# Shaping a nanobody against an iron-sulfur protein

The target is a 2Fe-2S iron-sulfur cluster binding domain-containing protein from Alphaproteobacteria, possibly represented here by one domain. The binder is a nanobody, numbered sequentially rather than by an antibody scheme. All structures and effects on binding are computed, not measured.

Target sequence: MVQLHFIQPDGTRTSIEAEPGRSVMEVVQSNGIAGIVAECGGSMACATCHAFIDEATIEKIGRSSDMEDEMLDFAATPRRDNSRLTCQVTVTDALEGAEIEIPAEQH

Starting nanobody: QVQLQESGGGLVQAGGSLRLSCKASGIDISKYLMTWYRQAPGKERELVALILSKRYPNTVDSVKGRFTISRDNVQNTVYLEMNNLKPEDTAVYYCNARAKYGREDYWGQGTQVTVSS

This is the structural model for those sequences.
């Protein structure tokens, strides 16, 4: 199990134990955490699973693909350097203790 | 000023094919995320397919292998080629253009697709 910390726009923190191999988007949705819409169900057919991953953790995981990087420009909350589409982020030991900030809007 | 005009809808029998077009004016579609949505009666609008400004097409799983999105930047037009249509594909299909960096987006008026069994 990998511990993830989700931070809402209002600062509320929710900690979840996640199974490795699932996407971060799937963890959010299966645990009822608000703020990830994922209109396409994680198929990379939309930009509505956007989140910000803490800097220390983002250095440990693979960078976004060219397609994800282009899609992030269209996210409703403007991207930052630490933006990812959470359907493309797999839970691994590299995410242990990660802080994941939920953006204010996905639409 | 900005207009998205959908065309190509109609009545078709199950297993049939249609090609939808979305002609844009007032914007350059090469700079926009172009998306097809659909809305069936009594249901929420749902995403069907999109194509990034750099020609990365994608479709949702329910239509994968049956629908193909493409774009012609010279004609400023986006297409949705729909094959092996099913009654559950019956909906109004809408074209959407979304700007970068959280800016406004634009919608067409929609085109009706009706698939009879």
């Amino acid at each position: 199990m990998v511990q993830l910390h989700f931070i809402q726009p209002d600062g509320t923190r929710t900690s979840i134990e996640a199974e490795p191999g699932r996407s971060v988007m799937e963890v959010v949705q299966s645990n009822g955490i608000a703020g990830i819409v994922a209109e396409c169900g994680g198929s990379m057919a939309c930009a509505t699973c956007h989140a910000f991953i803490d800097e220390a953790t983002i250095e440990k995981i693979g960078r976004s693909s060219d397609m994800e990087d282009e899609m992030l420009d269209f996210a409703a909350t403007p991207r930052r350097d630490n933006s990812r589409l959470t359907c493309q982020v797999t839970v691994t030991d590299a995410l242990e203790g990660a802080e994941i900030e939920i953006p204010a809007e996905q639409h | 000023q900005v207009q998205l005009q959908e065309s190509g809808g109609g009545l078709v029998q199950a297993g049939g094919s249609l090609r939808l077009s979305c002609k844009a004016s007032g914007i350059d579609i090469s700079k926009y995320l172009m998306t097809w949505y659909r809305q069936a009666p009594g249901k929420e609008r749902e995403l069907v397919a999109l194509i990034l400004s750099k020609r990365y097409p994608n479709t949702v799983d329910s239509v994968k292998g049956r629908f193909t999105i493409s774009r012609d930047n010279v004609q400023n037009t986006v297409y949705l080629e729909m094959n092996n249509l099913k009654p559950e594909d019956t909906a109004v299909y809408y074209c959407n253009a979304r700007a970068k960096y959280g800016r406004e987006d634009y919608w067409g008026q929609g085109t009706q697709v009706t698939v009879s069994s």

The target's site combines a helical surface (Asp66, Met67, Glu70, Met71, Asp73, Phe74) with loops bearing Glu39, Cys40, Ser43 to Cys46, Ala75, Ala76, Pro78 and His107. Each candidate mutates the working design, the best nanobody so far, and is compared with it.

## Candidate 1

True or false: L50S and K100R are predicted to cost the binder some binding.

Prediction: False; it gains binding. In CDR2, Leu50 rests against target Ala45, Cys46 and Met71; serine keeps only Ala45 but hydrogen-bonds to its backbone. In CDR3, Arg100 retains lysine's contacts with target Asp73 and Phe74, and its broader charged group adds a salt bridge to Glu70. Binder Gly102 also gains a backbone bond to target Ala75. Either mutation could be responsible, and both enter the working design.

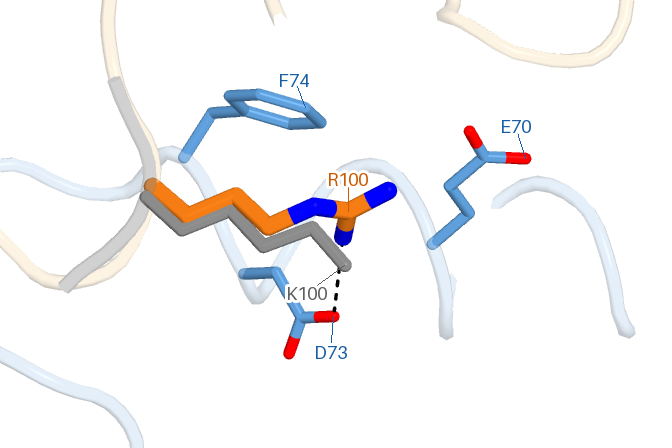
K100R beside Glu70, Asp73 and Phe74, with the old side chain gray, the new one orange and target residues blue. Here and below, any dashes link polar atoms that lie close in one sampled model; the discussion ignores those that don't recur across predictions.

## Candidate 2

Would Y32W, S53G, Y56I and D105W help or hurt the modelled interaction?

Prediction: Hurt. In CDR2, Gly53 loses serine's hydrogen bonds to target Glu70, neighboring Lys54 lets go of it too, and Ile56 abandons target Met67. Trp32 in CDR1 only grazes target Phe74, as tyrosine does. Trp105 in CDR3 reaches target His107, apparently too little compensation.

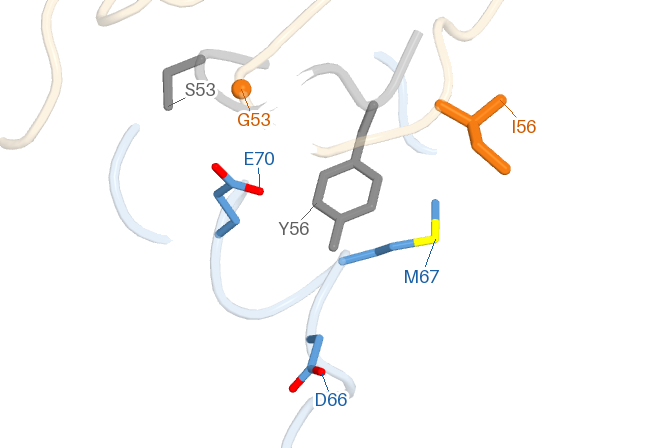
Y56I and S53G with target Asp66, Met67 and Glu70.

## Candidate 3

Are S53P and Y101G expected to increase affinity?

Prediction: No; essentially no change is expected. Pro53 trades hydrogen bonds to target Glu70 for nonpolar contact with Phe74. In CDR3, Gly101 loses tyrosine's packing against target Asp73 but keeps the backbone hydrogen bond, which needs no side chain. Binder Gly102 loses its bond. The working design stays.

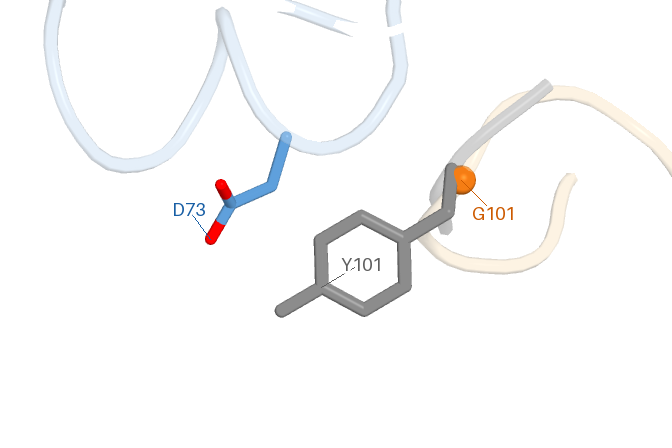
Y101G with target Asp73.

## Candidate 4

True or false: Y101G with D105E would reduce predicted binding.

Prediction: False; binding is retained at about the same level. Gly101 again holds target Asp73 through its backbone, suggesting the ring is dispensable. Neither acid at binder position 105 touches the target steadily. The pair is not adopted.

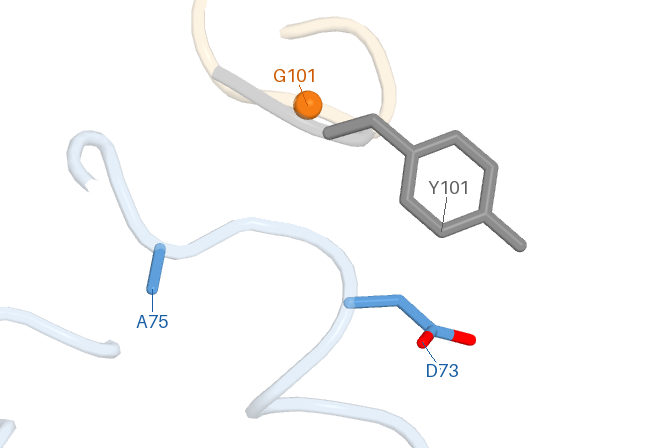
Y101G with target Asp73 and Ala75.

## Candidate 5

Would Y56F, N58D, A99S and G102A help or hurt predicted binding?

Prediction: Hurt. In CDR2, Asp58 stays against target Met44 and Ala45 but loses the hydrogen bond to the Met44 backbone, plausibly because it lacks asparagine's donor group. Binder Ser53 and Lys54 lose their bonds to target Glu70, although Phe56 now touches it. Ala102 exchanges the bond to target Ala75 for contact with Ala76, while Ser99 remains peripheral.

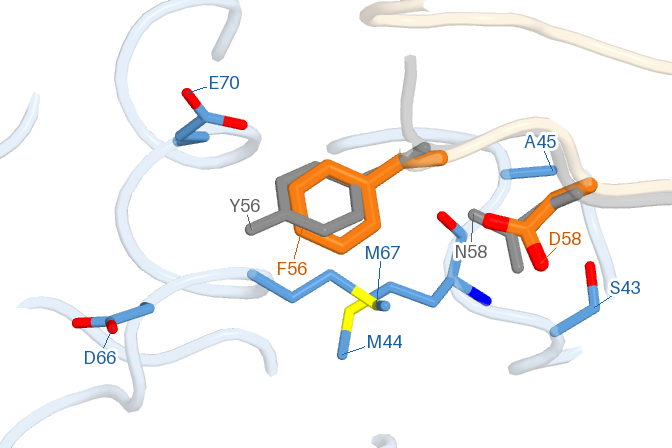
N58D and Y56F with target Ser43 to Ala45, Asp66, Met67 and Glu70.

## Candidate 6

Should Y56F, N58Y, A99L and R100Y be expected to raise affinity?

Prediction: No; a large decrease is expected. No reliable binding arrangement emerges, so new contacts cannot be read. Tyr100 lacks the charge that pairs with target Glu70 and Asp73, and Tyr58 puts a bulky ring where a small amide meets target Met44. Both are plausible causes.

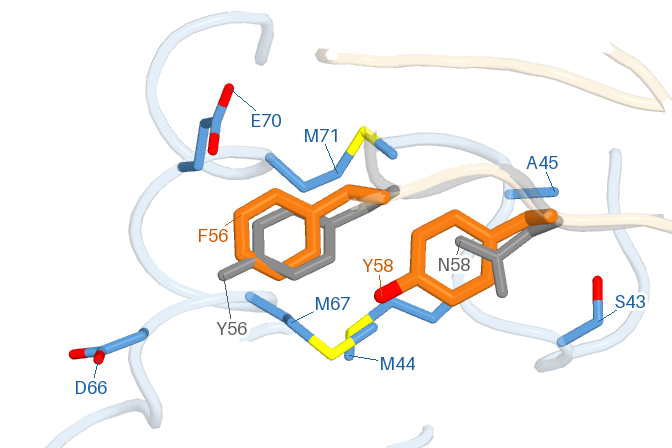
N58Y and Y56F with target Ser43 to Ala45, Asp66, Met67, Glu70 and Met71.

## Candidate 7

True or false: S53K and G102N would weaken modelled binding.

Prediction: True, some binding is lost. Lys53 keeps a backbone bond to target Glu70 and touches Phe74, but forms no salt bridge. Binder Arg100 loses its bridge to Glu70, and Asn102 drops the bond to target Ala75. A positive charge near an acid does not guarantee pairing.

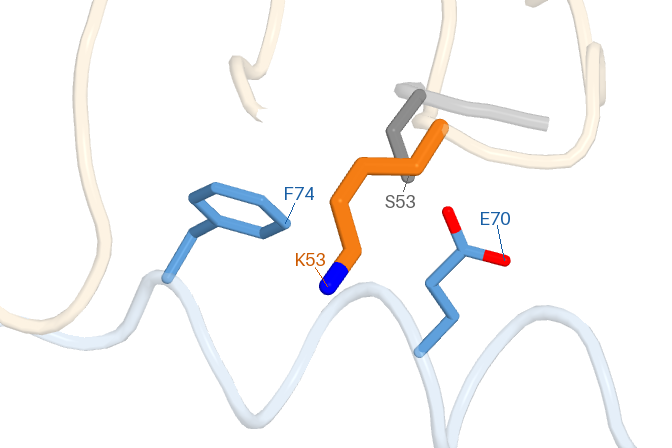
S53K with target Glu70 and Phe74.

## Candidate 8

Would L52G and Y101D help or hurt the computed interaction?

Prediction: Hurt, badly. Leu52 in CDR2 nestles against target Glu70, Met71 and Phe74; glycine merely brushes Glu70, probably leaving the hydrophobic patch underfilled. Asp101 keeps the backbone bond to target Asp73 but brings like charges close. Binder Arg100 also loses its bridge to target Glu70.

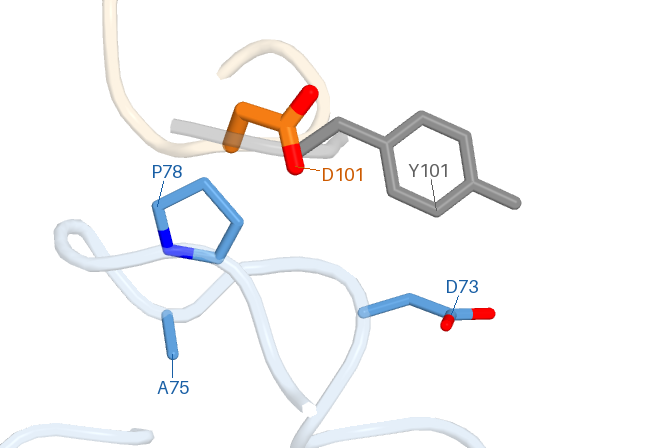
Y101D with target Asp73, Ala75 and Pro78.

## Candidate 9

Is higher affinity expected from L33K, K54G, N58E and R100L?

Prediction: No; a steep fall is expected, with no dependable placement on the target. In CDR1, Lys33 puts charge where leucine covers target Met71 and Phe74. Gly54 has no side chain to lay against target Glu70, Glu58 lacks asparagine's donor, and Leu100 cannot form salt bridges. Their shares cannot be separated.

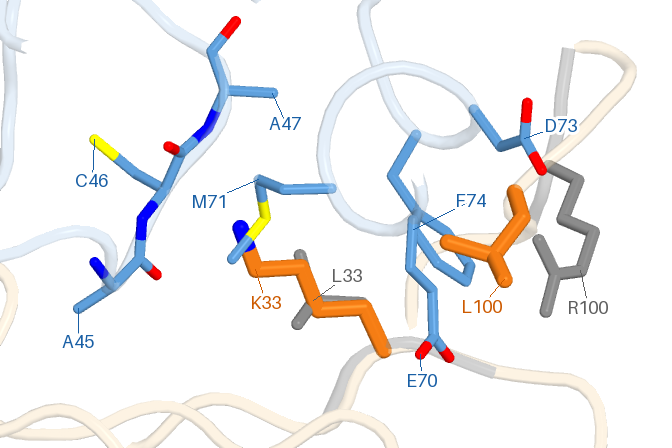
R100L and L33K laid onto the earlier design's pose, with target Ala45 to Ala47, Glu70, Met71, Asp73 and Phe74.

## Candidate 10

True or false: Y56F and Y101G are predicted to sacrifice binding.

Prediction: False; binding holds about level. Phe56 preserves the ring against target Met67 and also touches Glu70, while Gly101 keeps its backbone bond. Binder Arg100 loses its bridge to target Glu70, so that bridge seems not to be indispensable. The working design is unchanged.

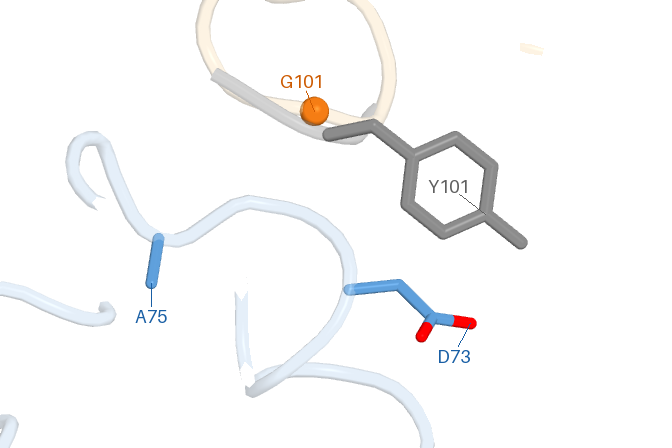
Y101G with target Asp73 and Ala75.

## Candidate 11

Would L52N and Y56L help or hurt predicted binding?

Prediction: Hurt. Polar Asn52 still touches target Glu70 but leaves Met71 and Phe74. Leu56, like isoleucine earlier, makes no lasting contact, suggesting that these shorter side chains reach target Met67 less well than a ring.

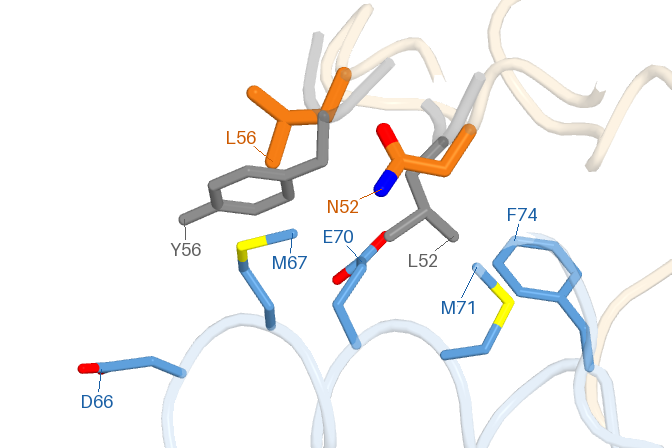
L52N and Y56L with target Asp66, Met67, Glu70, Met71 and Phe74.

## Candidate 12

Are S50N, S53R, Y56R and D105L expected to strengthen binding?

Prediction: No; a decrease is expected. Asn50 keeps the hydrogen bond to target Ala45, but both it and framework Leu47 stop packing there. Arg53 forms a salt bridge to target Glu70 while binder Lys54 disengages. Arg56 leaves target Met67, and Leu105 finds no partner. The losses seem to outweigh the bridge and a new bond from binder Arg55 to target Met44.

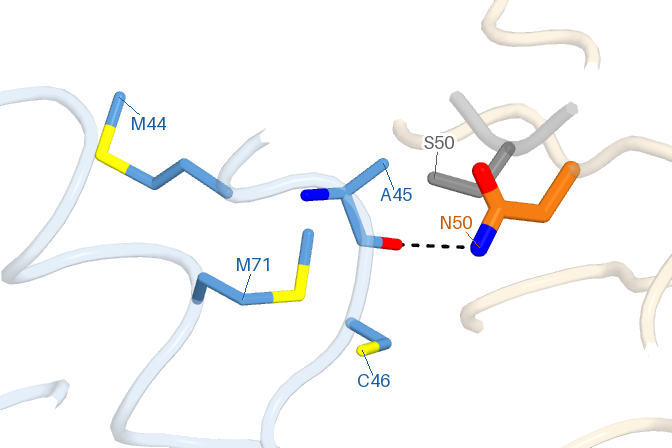
S50N with target Met44, Ala45, Cys46 and Met71.

## Candidate 13

True or false: L52V, R98G, R100L and G102K would lower predicted affinity.

Prediction: True, and the loss is large. Shorter Val52 no longer reaches target Met71. Leu100 still lies against target Asp73 and Phe74 but forfeits both salt bridges, suggesting that packing cannot replace charge here. Gly98 removes only glancing contacts and Lys102 touches target Ala76, while binder Ser53 and Lys54 lose backbone bonds to target Glu70.

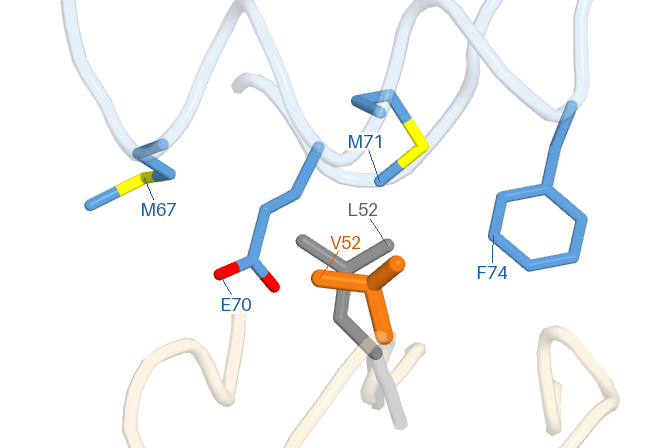
L52V with target Met67, Glu70, Met71 and Phe74.

## Candidate 14

Would Y56G, R98Y, A99K and Y101L help or hurt the modelled complex?

Prediction: Hurt. Gly56 scarcely meets target Met67, Leu101 loses its hold on Asp73, and binder Arg100 loses its bridge to Glu70. Lys99 stays peripheral. Tyr98 settles against target Phe74 and binder Arg55 moves onto the helix, but these gains appear insufficient.

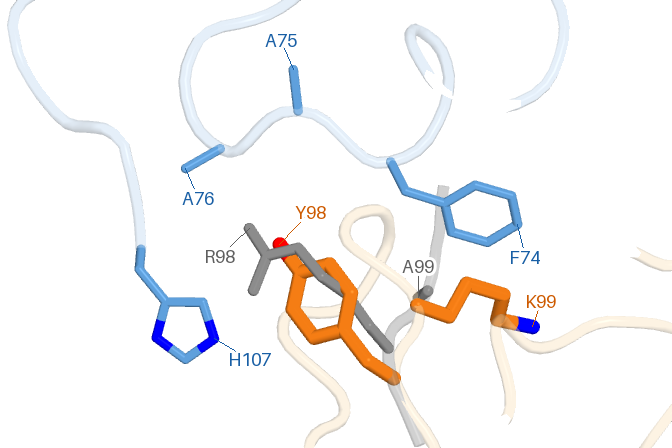
R98Y and A99K with target Phe74, Ala75, Ala76 and His107.

## Candidate 15

Are S53P and D105E expected to increase affinity?

Prediction: Yes, an increase is expected. Pro53 again exchanges hydrogen bonds to target Glu70 for contact with Phe74, and its ring may stiffen CDR2. Glu105 has no steady partner, and binder Gly102 loses its bond to target Ala75. Each mutation leaves the outcome level when paired with Y101G, so the contacts do not fully explain this gain. Both join the working design.

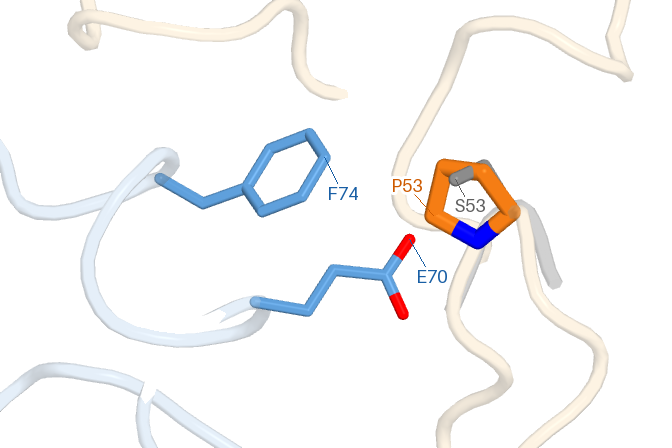
S53P with target Glu70 and Phe74.

## Candidate 16

True or false: L33M, S50K, R100S and G102A would cost predicted binding.

Prediction: True; much is lost, and no trustworthy complex forms. Lys50 may crowd the space beside target Ala45, while Ser100 lacks the reach and charge to engage target Glu70 and Asp73. The effects of the milder Met33 and Ala102 cannot be judged separately.

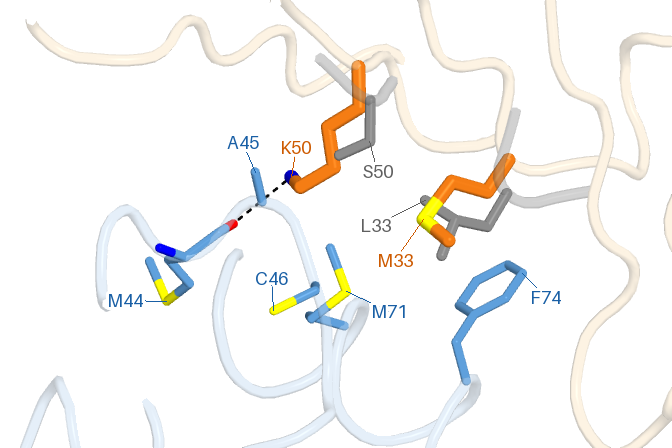
S50K and L33M with target Met44 to Cys46, Met71 and Phe74.

## Candidate 17

Would R55G, P57T, A99G and Y101G help or hurt predicted binding?

Prediction: Help. Binder positions 55 and 57 make no steady contact before or after, Gly99 skims target Phe74, and Gly101 keeps its backbone bond. The gains appear nearby: binder Lys54 forms a salt bridge with target Asp66, and Tyr56 hydrogen-bonds and packs against the same acid. Gly55 and Thr57 may let CDR2 settle differently. All four mutations are carried forward.

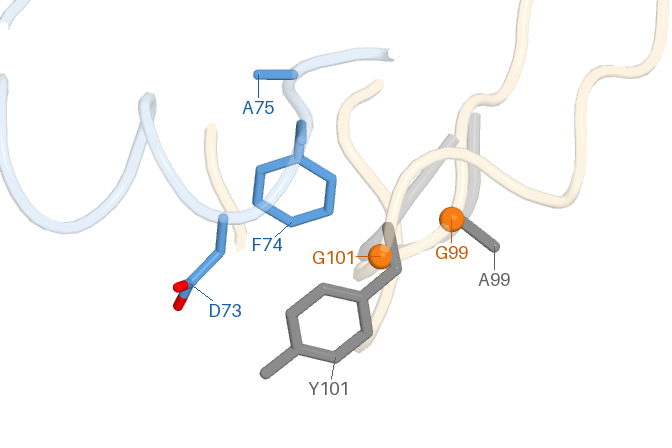
Y101G and A99G with target Asp73, Phe74 and Ala75.

## Candidate 18

Is affinity expected to rise with L52K and Y56R?

Prediction: No; a sharp decrease is expected. Lys52 touches target Glu70 and Met71 but loses Phe74, bringing charge to a hydrophobic patch. Arg56 keeps target Met67 and bridges to Asp66, yet binder Lys54 loses its own bridge there. Binder Asn58 shifts its backbone partner from target Met44 to Ser43. The added charge apparently rearranges contacts without making up for lost packing.

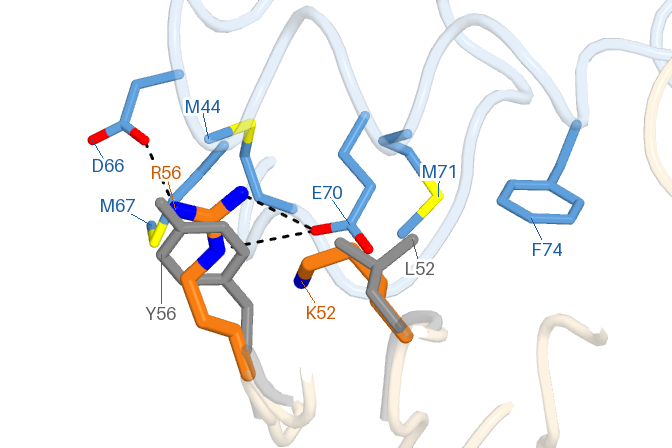
L52K and Y56R with target Met44, Asp66, Met67, Glu70, Met71 and Phe74.

## The resulting design

Candidate 17 is the best overall, carrying L50S, S53P, R55G, P57T, A99G, K100R, Y101G and D105E. It is predicted to bind far better than the starting nanobody, with a confidently modelled interface.

Final sequence: QVQLQESGGGLVQAGGSLRLSCKASGIDISKYLMTWYRQAPGKERELVASILPKGYTNTVDSVKGRFTISRDNVQNTVYLEMNNLKPEDTAVYYCNARGRGGREEYWGQGTQVTVSS

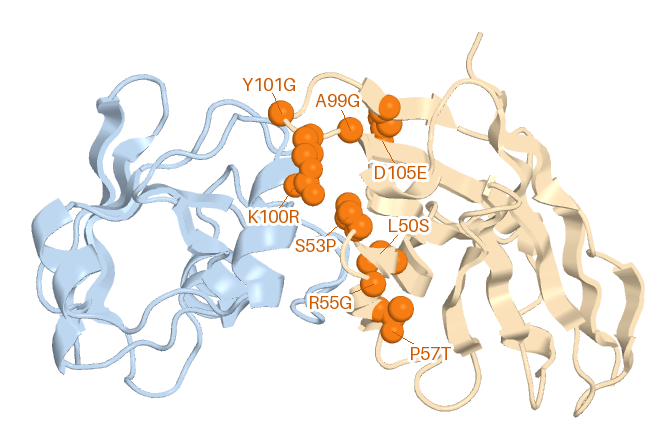
The final complex, with the target pale blue, the binder pale orange and side chains that differ from the start as orange spheres.

## What this target wants

The predictions favor a hydrophobic center: binder Leu33 and Leu52 cover target Met71 and Phe74, with Pro53 and Arg98 also against Phe74. Around it, the target's acids suit well-placed positive charges, with binder Arg100 meeting Glu70 and Asp73, and Lys54 meeting Asp66. Binder position 56 favors an aromatic ring against target Met67, and tyrosine can also bond to Asp66. Position 101 appears to need only its backbone.

Along the target's loop, the predictions favor compact polar side chains, binder Ser50 and Asn58, bonding to the backbones of Ala45 and Met44. Framework Tyr37, Leu47 and Val60 cover target Glu39 and Cys40, though no alternatives are tested.

The predictions argue against shrinking Leu52 or making it polar, removing the charge at 100 or the ring at 56, replacing Asn58, and adding positive charges simply because the site is acidic. Since mutations always come in groups, these preferences are inferences from recurring patterns.